Q: What is the target, and where does the antibody sit on it?

A: It is an RNA polymerase sigma-70 factor from Mucilaginibacter. The antibody Fv is modelled against helices and loops near its N-terminus. All structures and outcomes here are computed predictions, with no binding measured.

Q: Here is the target sequence: MIKPDTYSDRELLIALHCGDKKAFEALYFRYFAPLSSYAFKKLQDEYVVTELVQDVFVDIWKKRETLDTDGEVAGLLYAMMRNKALHELRARIIQSKHIEEFTQLHKNDTADVLTDGLYARQMEEKMLQAVNRLSPQCKNAFTLSRYEHLSYKEIAEKMSISVNTVEKHIGKALQHLRQEFQEYHLPVIILLGLMELAIQK

And here is the starting antibody: VH: QVQLKQSGPGLVQPGGSLSITCTVSGFSLTDYGVHWVRQSPGKGLEWLGVIRSDGKTDYNTPFTSRLSINKDNSKSQVFFKMNSLQSNDTAIYYCARSTFERGPSLDYWGQGTLVTVSA VL: DIQMTQSPVILSVSPGERVSFSCRASQSVKKFLHWYQQRTNGSPRLLIKYADILQSGIPSRFSGSGSGTDFTLSINSVESEDIADYYCQQSDSLPLTFGAGTKLELK

Computed backbone of the complex, before any changes:
């Protein structure tokens, strides 16, 4: 388990190139929310966005050995996300033209776009529930690290505890979240799929 | 804040055993691997082995039959044991931390333990 | 095992001079090359990781470059506290291997 902000993006990219699972996890936790937000602005569909973010991380893992370790990992991730979002938008345009042609033949047959992203909301709700089941200290440390991007030293100062205690809280939180999501379909599929690919390789 | 503190120097008779305890602070042994490296005038810096965050070990081939690395995560201690020491095993022995399992750098080192194998 | 060859054995320079240390690997180690400083009676200290990333707390006068088989550590303006032995180490494959070192001394 790699602590947030301990390592630069460049260092995580180099370790990822070598096949380090902890570096992959650190990149995932660092970029999941920003990539989701970016894609949601384009697609307005939480379920599709979650799938595309998963696909980005599956793809970066698969091609890890060919990555340019001198490159900017944020730029790479956003470029991959943009390309997947554009591909999805193109598919929607083609599908819409097909539906328009069909509708003209059959009149007024309007397809409702699933707008609520029920599956993605269920996964987000499960993530929030898992975070809420953490002890108050673990939850606070994890939230400050994951969503506020504070270093362990900054978290220790803010919580009036030692850095060693922050490390224990974050480690316990990550272990708990891994266990919670091993049994669920989509976020755990990314972690389990990466573990299965690493074992097969 | 990250520290690795090693047990003190040892005098070992030929054929004897060496035990060094590396006590770590500022990090958890469930998150970081610990490597062992020795330094001698004849061979310089020589990697001996590693105990990883998950407890798996790898040893440098010449030492596989006589080296054992174990740990106690709750006590923050790594235990290095080497048997059948000879005079060419006289060296300073270091424990060192790494974060990544593959491609590691060794970012923090213990103070070293001088081990002398008397003739 | 991957052999690491450092040159020269000794570097003698005046304070304020730029100095470069060479490390060559017997086969490609990609970017998995690290540099350490060891002062007299001290433990090794990580300076540069992955060929060119400065370790936290290391002065910016230190820099690294290279990939594959040829690597360079540079100090752009040597200070008296830089008197030490310098080692390269590869981590592309086990066993981890170190160079024999280069001693930096002041004239």
């Amino acid at each position: 388990m790699i602590k947030p902000d301990t390592y630069s993006d460049r260092e995580l990219l180099i370790a990822l190139h070598c096949g380090d699972k902890k570096a992959f996890e650190a990149l995932y936790f660092r970029y999941f929310a920003p990539l989701s937000s970016y894609a949601f602005k384009k697609l307005q569909d939480e379920y599709v966005v979650t799938e595309l973010v998963q696909d980005v991380f599956v793809d970066i893992w698969k091609k890890r050995e060919t990555l340019d370790t001198d490159g900017e990992v944020a730029g790479l991730l956003y470029a991959m996300m943009r390309n997947k979002a554009l591909h999805e938008l193109r598919a929607r345009i083609i599908q819409s033209k097909h539906i328009e042609e069909f509708t003209q033949l059959h009149k007024n047959d309007t397809a409702d776009v699933l707008t609520d992203g029920l599956y993605a909301r269920q996964m987000e709700e499960k993530m929030l529930q898992a975070v809420n089941r953490l002890s108050p200290q673990c939850k606070n440390a994890f939230t400050l690290s994951r969503y506020e991007h504070l270093s362990y030293k900054e978290i220790a100062e803010k919580m009036s505890i030692s850095v060693n205690t922050v490390e224990k809280h974050i480690g316990k939180a990550l272990q708990h979240l891994r266990q919670e999501f091993q049994e669920y379909h989509l976020p755990v599929i990314i972690l389990l799929g990466l573990m299965e690919l690493a074992i097969q390789k | 804040q990250v520290q690795l503190k090693q047990s003190g120097p040892g005098l070992v008779q030929p054929g004897g055993s060496l035990s060094i305890t590396c006590t770590v602070s500022g990090f958890s042994l469930t998150d970081y691997g610990v490597h062992w490296v020795r330094q001698s005038p004849g061979k310089g810096l020589e990697w001996l082995g590693v105990i990883r965050s998950d407890g798996k070990t790898d040893y440098n081939t010449p030492f596989t039959s006589r080296l054992s690395i174990n740990k106690d995560n709750s006590k923050s201690q790594v235990f290095f044991k080497m048997n059948s020491l000879q005079s060419n095993d006289t060296a300073i022995y270091y424990c060192a931390r790494s974060t990544f399992e593959r491609g590691p750098s060794l970012d923090y080192w213990g103070q070293g333990t001088l081990v002398t194998v008397s003739a | 095992d991957i052999q690491m060859t450092q040159s020269p054995v000794i570097l003698s320079v005046s304070p304020g001079e730029r100095v470069s240390f060479s490390c060559r690997a017997s086969q490609s180690v990609k970017k998995f090359l690290h540099w350490y400083q060891q002062r007299t009676n001290g433990s090794p200290r990580l300076l540069i990781k992955y060929a060119d990333i400065l370790q936290s707390g290391i002065p910016s006068r230190f820099s690294g470059s290279g990939s594959g088989t040829d690597f360079t550590l540079s100090i752009n303006s040597v200070e008296s506290e830089d008197i030490a032995d310098y080692y390269c180490q590869q981590s592309d494959s086990l066993p981890l291997t170190f160079g024999a070192g280069t001693k930096l001394e002041l004239k």

How do they meet?

A: Numbering runs sequentially along each chain, and antibody residues are marked heavy or light. Heavy F100 lies among target Y7, E11, L12, A15, D20 and A23. Light F32 and Y50 cover target I14, while light K31, K49 and D52 form salt bridges with target D70, E11 and R10, respectively.

Q: The first candidate has R to K at heavy position 102 and Y to F at light position 50. Is it expected to enhance or reduce affinity?

A: It is expected to do neither, so the starting design remains the current lead. Heavy K102 still touches target C18 and adds a backbone hydrogen bond to target D20. Light F50 meets target E11 and I14 as the tyrosine does. The pose shifts, and light K31 loses its salt bridge, so gains and losses may cancel.

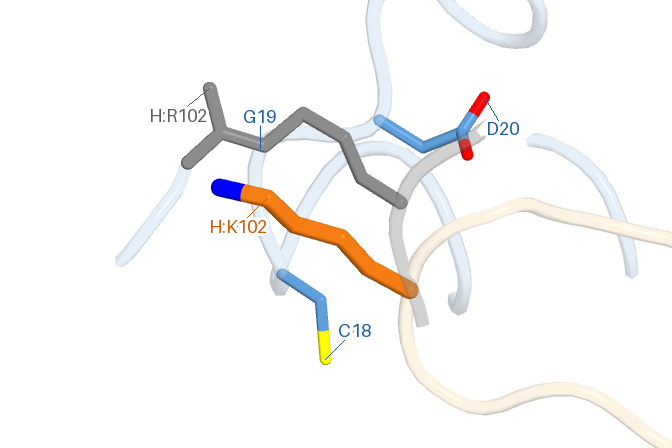
R to K at heavy position 102, with the old side chain gray, the new one orange, and target C18, G19 and D20 blue. Here and below, any dashes link polar atoms that lie close in one sampled model; the description keeps to bonds found in a majority of the models.

Q: Tell me what D to G at heavy position 31 with F to E at heavy position 100 does to affinity.

A: It lowers predicted affinity. In the current lead, the backbone of heavy D31 hydrogen-bonds to target K22, but this candidate cannot be placed reliably. Glutamate may be unwelcome beside target E11 and D20, though either mutation could be responsible.

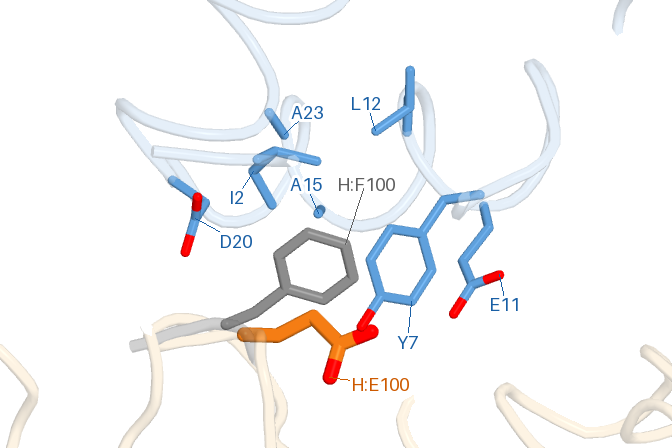
F to E at heavy position 100, overlaid on the earlier pose with target I2, Y7, E11, L12, A15, D20 and A23.

Q: If we make Q to E at light position 55 and D to S at light position 92, do we lose affinity?

A: No, predicted affinity is kept. Neither position touches the target consistently before or after, and the current lead stays.

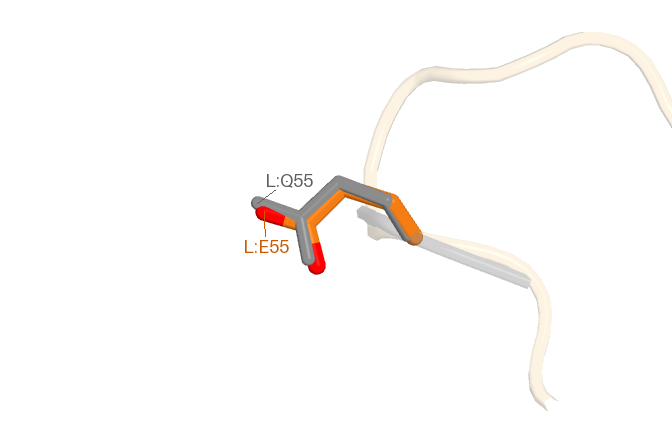
Q to E at light position 55, with the old antibody overlaid on the new pose and no target residue near enough to draw.

Q: Is G to Y at heavy position 26 with Y to V at light position 50 expected to enhance or reduce affinity?

A: It is expected to reduce it. Heavy G26 has no steady contact to lose, whereas light Y50 rests against target E11 and I14. Valine may be too short to replace that ring, but the pose is uncertain and the mutations are not separated.

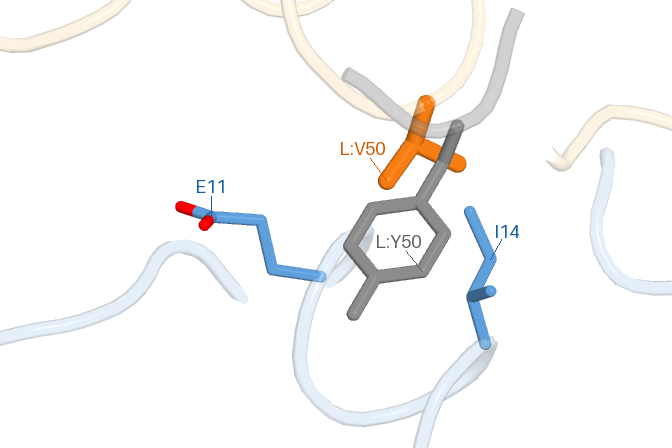
Y to V at light position 50, beside target E11 and I14.

Q: What does F to G at heavy position 100 do on its own?

A: It lowers predicted affinity and leaves no dependable pose. Glycine has no side chain to lay against target Y7, L12 and A15, which suggests that filling this patch helps anchor the antibody.

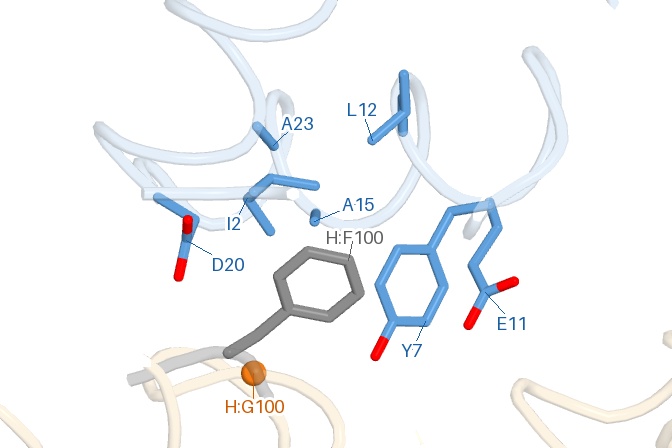
F to G at heavy position 100, overlaid on the earlier pose with target I2, Y7, E11, L12, A15, D20 and A23.

Q: If we make F to P at light position 32, do we lose affinity?

A: No, we are predicted to gain it, and this becomes the current lead. Proline gives up the contact with target I14 but keeps target C18. Heavy R102 now settles against target G19 and D20, with a backbone hydrogen bond to the latter. The smaller, more rigid residue may let the neighbouring heavy loop seat better.

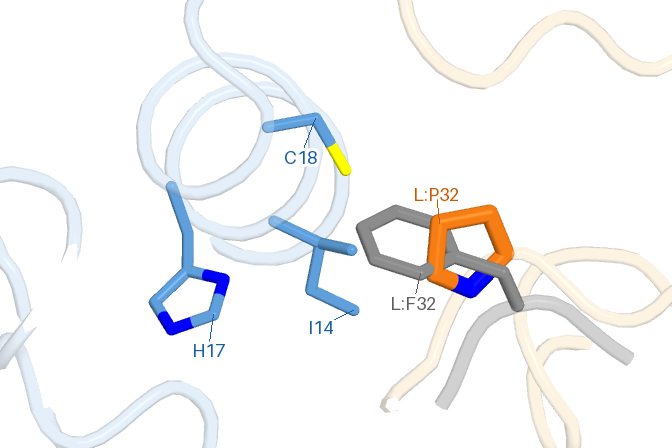
F to P at light position 32, beside target I14, H17 and C18.

Q: Should F to S at heavy position 100 with P to S at light position 32 enhance or reduce affinity?

A: It is expected to reduce it greatly, with no trustworthy pose. Small polar side chains replace both the heavy-chain ring and the proline against target C18. Lost nonpolar packing is a plausible cause, though each mutation's share is unknown.

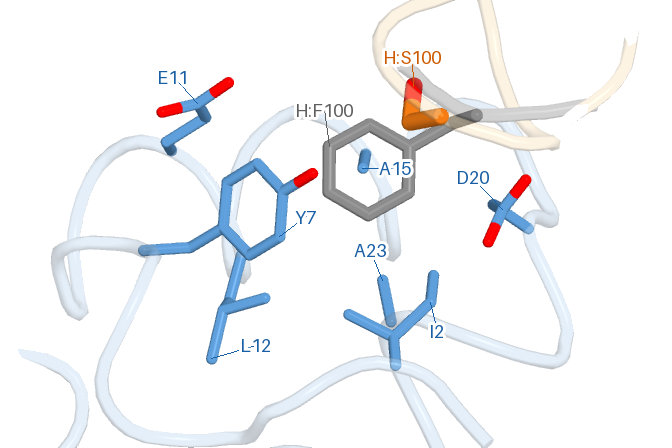
F to S at heavy position 100, overlaid on the earlier pose with target I2, Y7, E11, L12, A15, D20 and A23.

Q: Tell me what Y to N at light position 50 with I to L at light position 53 does.

A: It sharply lowers predicted affinity. Both original residues touch target E11, and the tyrosine also covers target I14. Asparagine may cover that surface poorly, but the new contacts cannot be read with confidence, and leucine may contribute too.

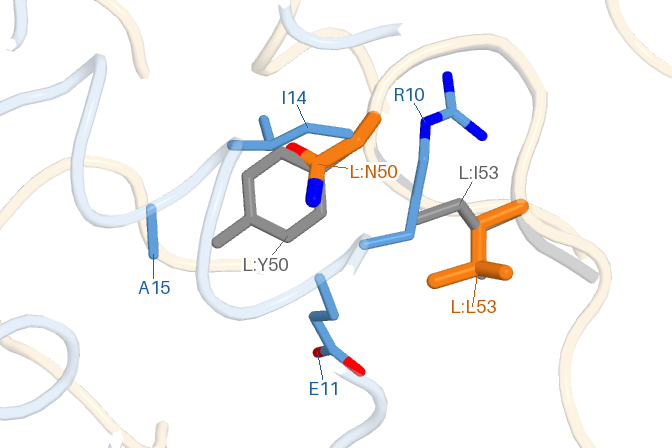
Y to N at light position 50 and I to L at light position 53, overlaid on the earlier pose with target R10, E11, I14 and A15.

Q: If we make R to K at heavy position 102 and S to F at heavy position 105, do we lose affinity?

A: No, the predicted gain is large, and both join the current lead. Lysine keeps arginine's contacts with target C18, G19 and D20. Heavy F105 grazes target Y7 and E11, where serine has no steady contact. Heavy T99 gains packing with target I2 and hydrogen bonds to target Y7 and K22, while heavy F100 loses target E11. The new ring may help shape the loop, but it is never tested alone.

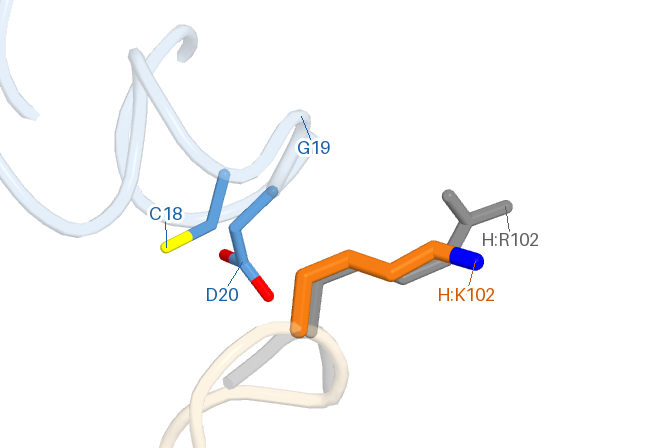
R to K at heavy position 102, beside target C18, G19 and D20.

Q: Is T to W at heavy position 99 with Y to F at light position 50 expected to enhance or reduce affinity?

A: It is expected to enhance it greatly, and both are carried forward. Tryptophan loses threonine's hydrogen bond to target Y7, but spans target I2, Y7 and K22 and keeps the backbone bond to that lysine. As the pose shifts, heavy D31 and Y32 reach target I2, and heavy F100 trades target I2 for E11. Light F50 keeps the tyrosine's contacts, so the broad tryptophan ring seems the likelier contributor, though that is not isolated.

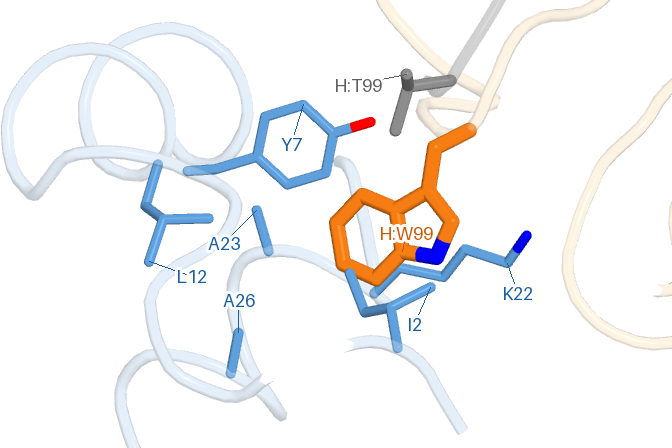
T to W at heavy position 99, among target I2, Y7, L12, K22, A23 and A26.

Q: Tell me what F to M at heavy position 100 does to affinity.

A: It leaves predicted affinity about unchanged, so the current lead keeps phenylalanine. Methionine retains only target Y7, E11 and A15, and heavy S53 loses its hydrogen bond to target K22. In the shifted pose, however, heavy W99 picks up target L12 and A23, which may compensate.

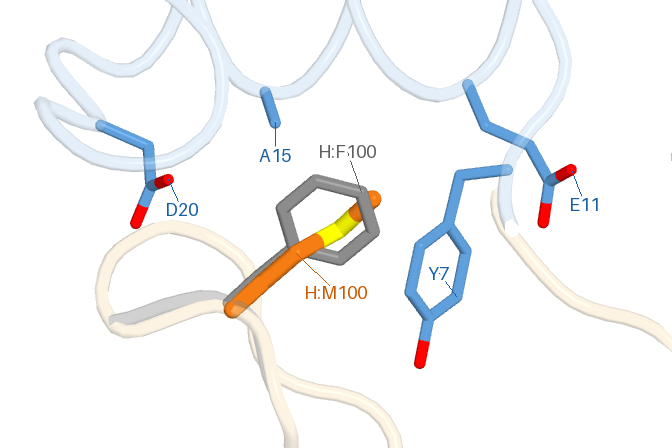
F to M at heavy position 100, with the old antibody overlaid on the new pose beside target Y7, E11, A15 and D20.

Q: If we make F to P at heavy position 100, do we lose affinity?

A: Yes, predicted affinity falls steeply. Proline keeps only target A15 and D20. Heavy W99 moves onto target E11 and L12, losing target I2 and its backbone bond to target K22. Proline probably both underfills the patch and distorts the loop.

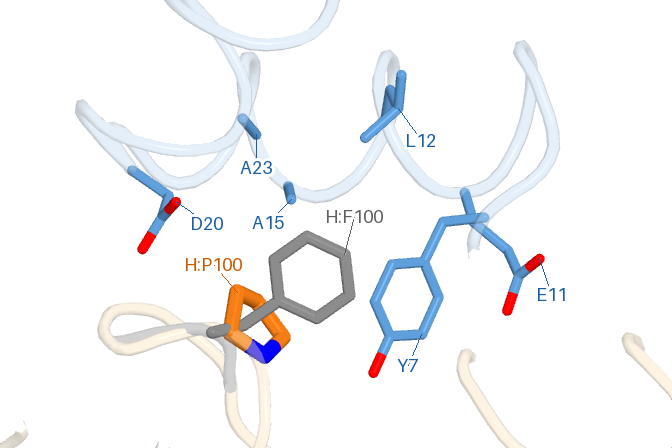
F to P at heavy position 100, among target Y7, E11, L12, A15, D20 and A23.

Q: Should Y to E at heavy position 32 with E to N at heavy position 101 enhance or reduce affinity?

A: It is expected to reduce it. The antibody shifts, and heavy E32 only brushes target Y7, where tyrosine lies against target I2. Heavy N101 scarcely reaches target D20 and K22, losing glutamate's backbone bond to the former and packing against the latter. Either loss could matter.

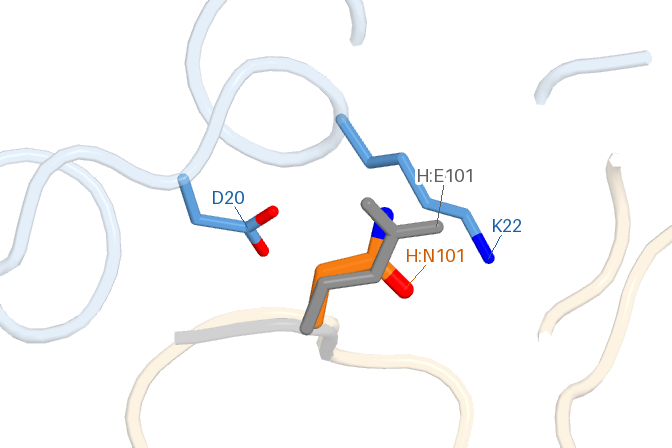
E to N at heavy position 101, beside target D20 and K22.

Q: What does D to W at heavy position 31 with I to R at light position 53 do to affinity?

A: It lowers predicted affinity greatly. Heavy W31 keeps the backbone bond to target K22 but leaves target M1 and I2 for P4. Light R53 merely skims target S8, R10 and E11, where isoleucine fits against the latter pair. Heavy Y32 and W99 also lose target I2, suggesting that the added bulk pushes the antibody out of position.

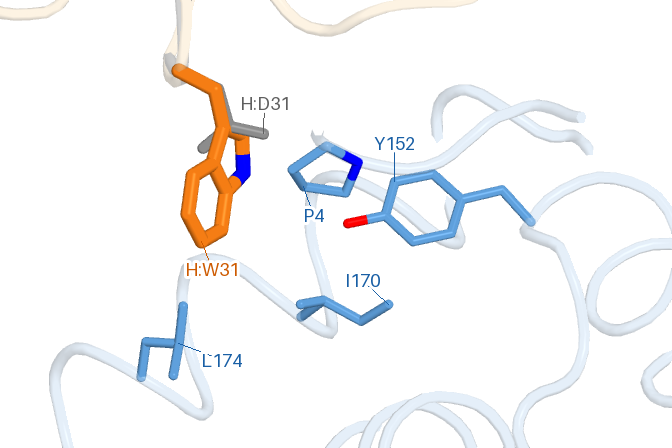
D to W at heavy position 31, with the old antibody overlaid on the new pose beside target P4, Y152, I170 and L174.

Q: Which design comes out best overall?

A: The one carrying heavy W99, K102 and F105 with light P32 and F50. Its interface is confidently modelled, and it is predicted to bind far better than the start: VH: QVQLKQSGPGLVQPGGSLSITCTVSGFSLTDYGVHWVRQSPGKGLEWLGVIRSDGKTDYNTPFTSRLSINKDNSKSQVFFKMNSLQSNDTAIYYCARSWFEKGPFLDYWGQGTLVTVSA VL: DIQMTQSPVILSVSPGERVSFSCRASQSVKKPLHWYQQRTNGSPRLLIKFADILQSGIPSRFSGSGSGTDFTLSINSVESEDIADYYCQQSDSLPLTFGAGTKLELK

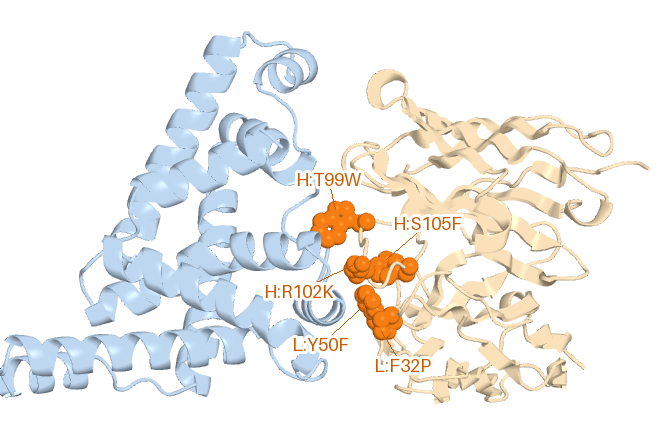
The whole final complex, with the target pale blue, the antibody pale orange and the changed side chains as orange spheres.

Q: What does this target want from a binder?

A: The predictions favor large nonpolar side chains over target I2, Y7, L12 and A15: tryptophan at heavy 99 and phenylalanine at heavy 100, where methionine is tolerated beside that tryptophan. They favor heavy K102 and F105 as a pair, with backbone hydrogen bonds from this loop to target D20 and K22. On the light chain, they favor proline at 32 against target C18 and an aromatic ring at 50 over target E11 and I14, with salt bridges nearby.

They disfavor glycine or proline at heavy 100. On the less certain evidence of paired mutations, they also disfavor serine or glutamate there, small residues at light 50, heavy E32 with N101, and added bulk at heavy 31 and light 53.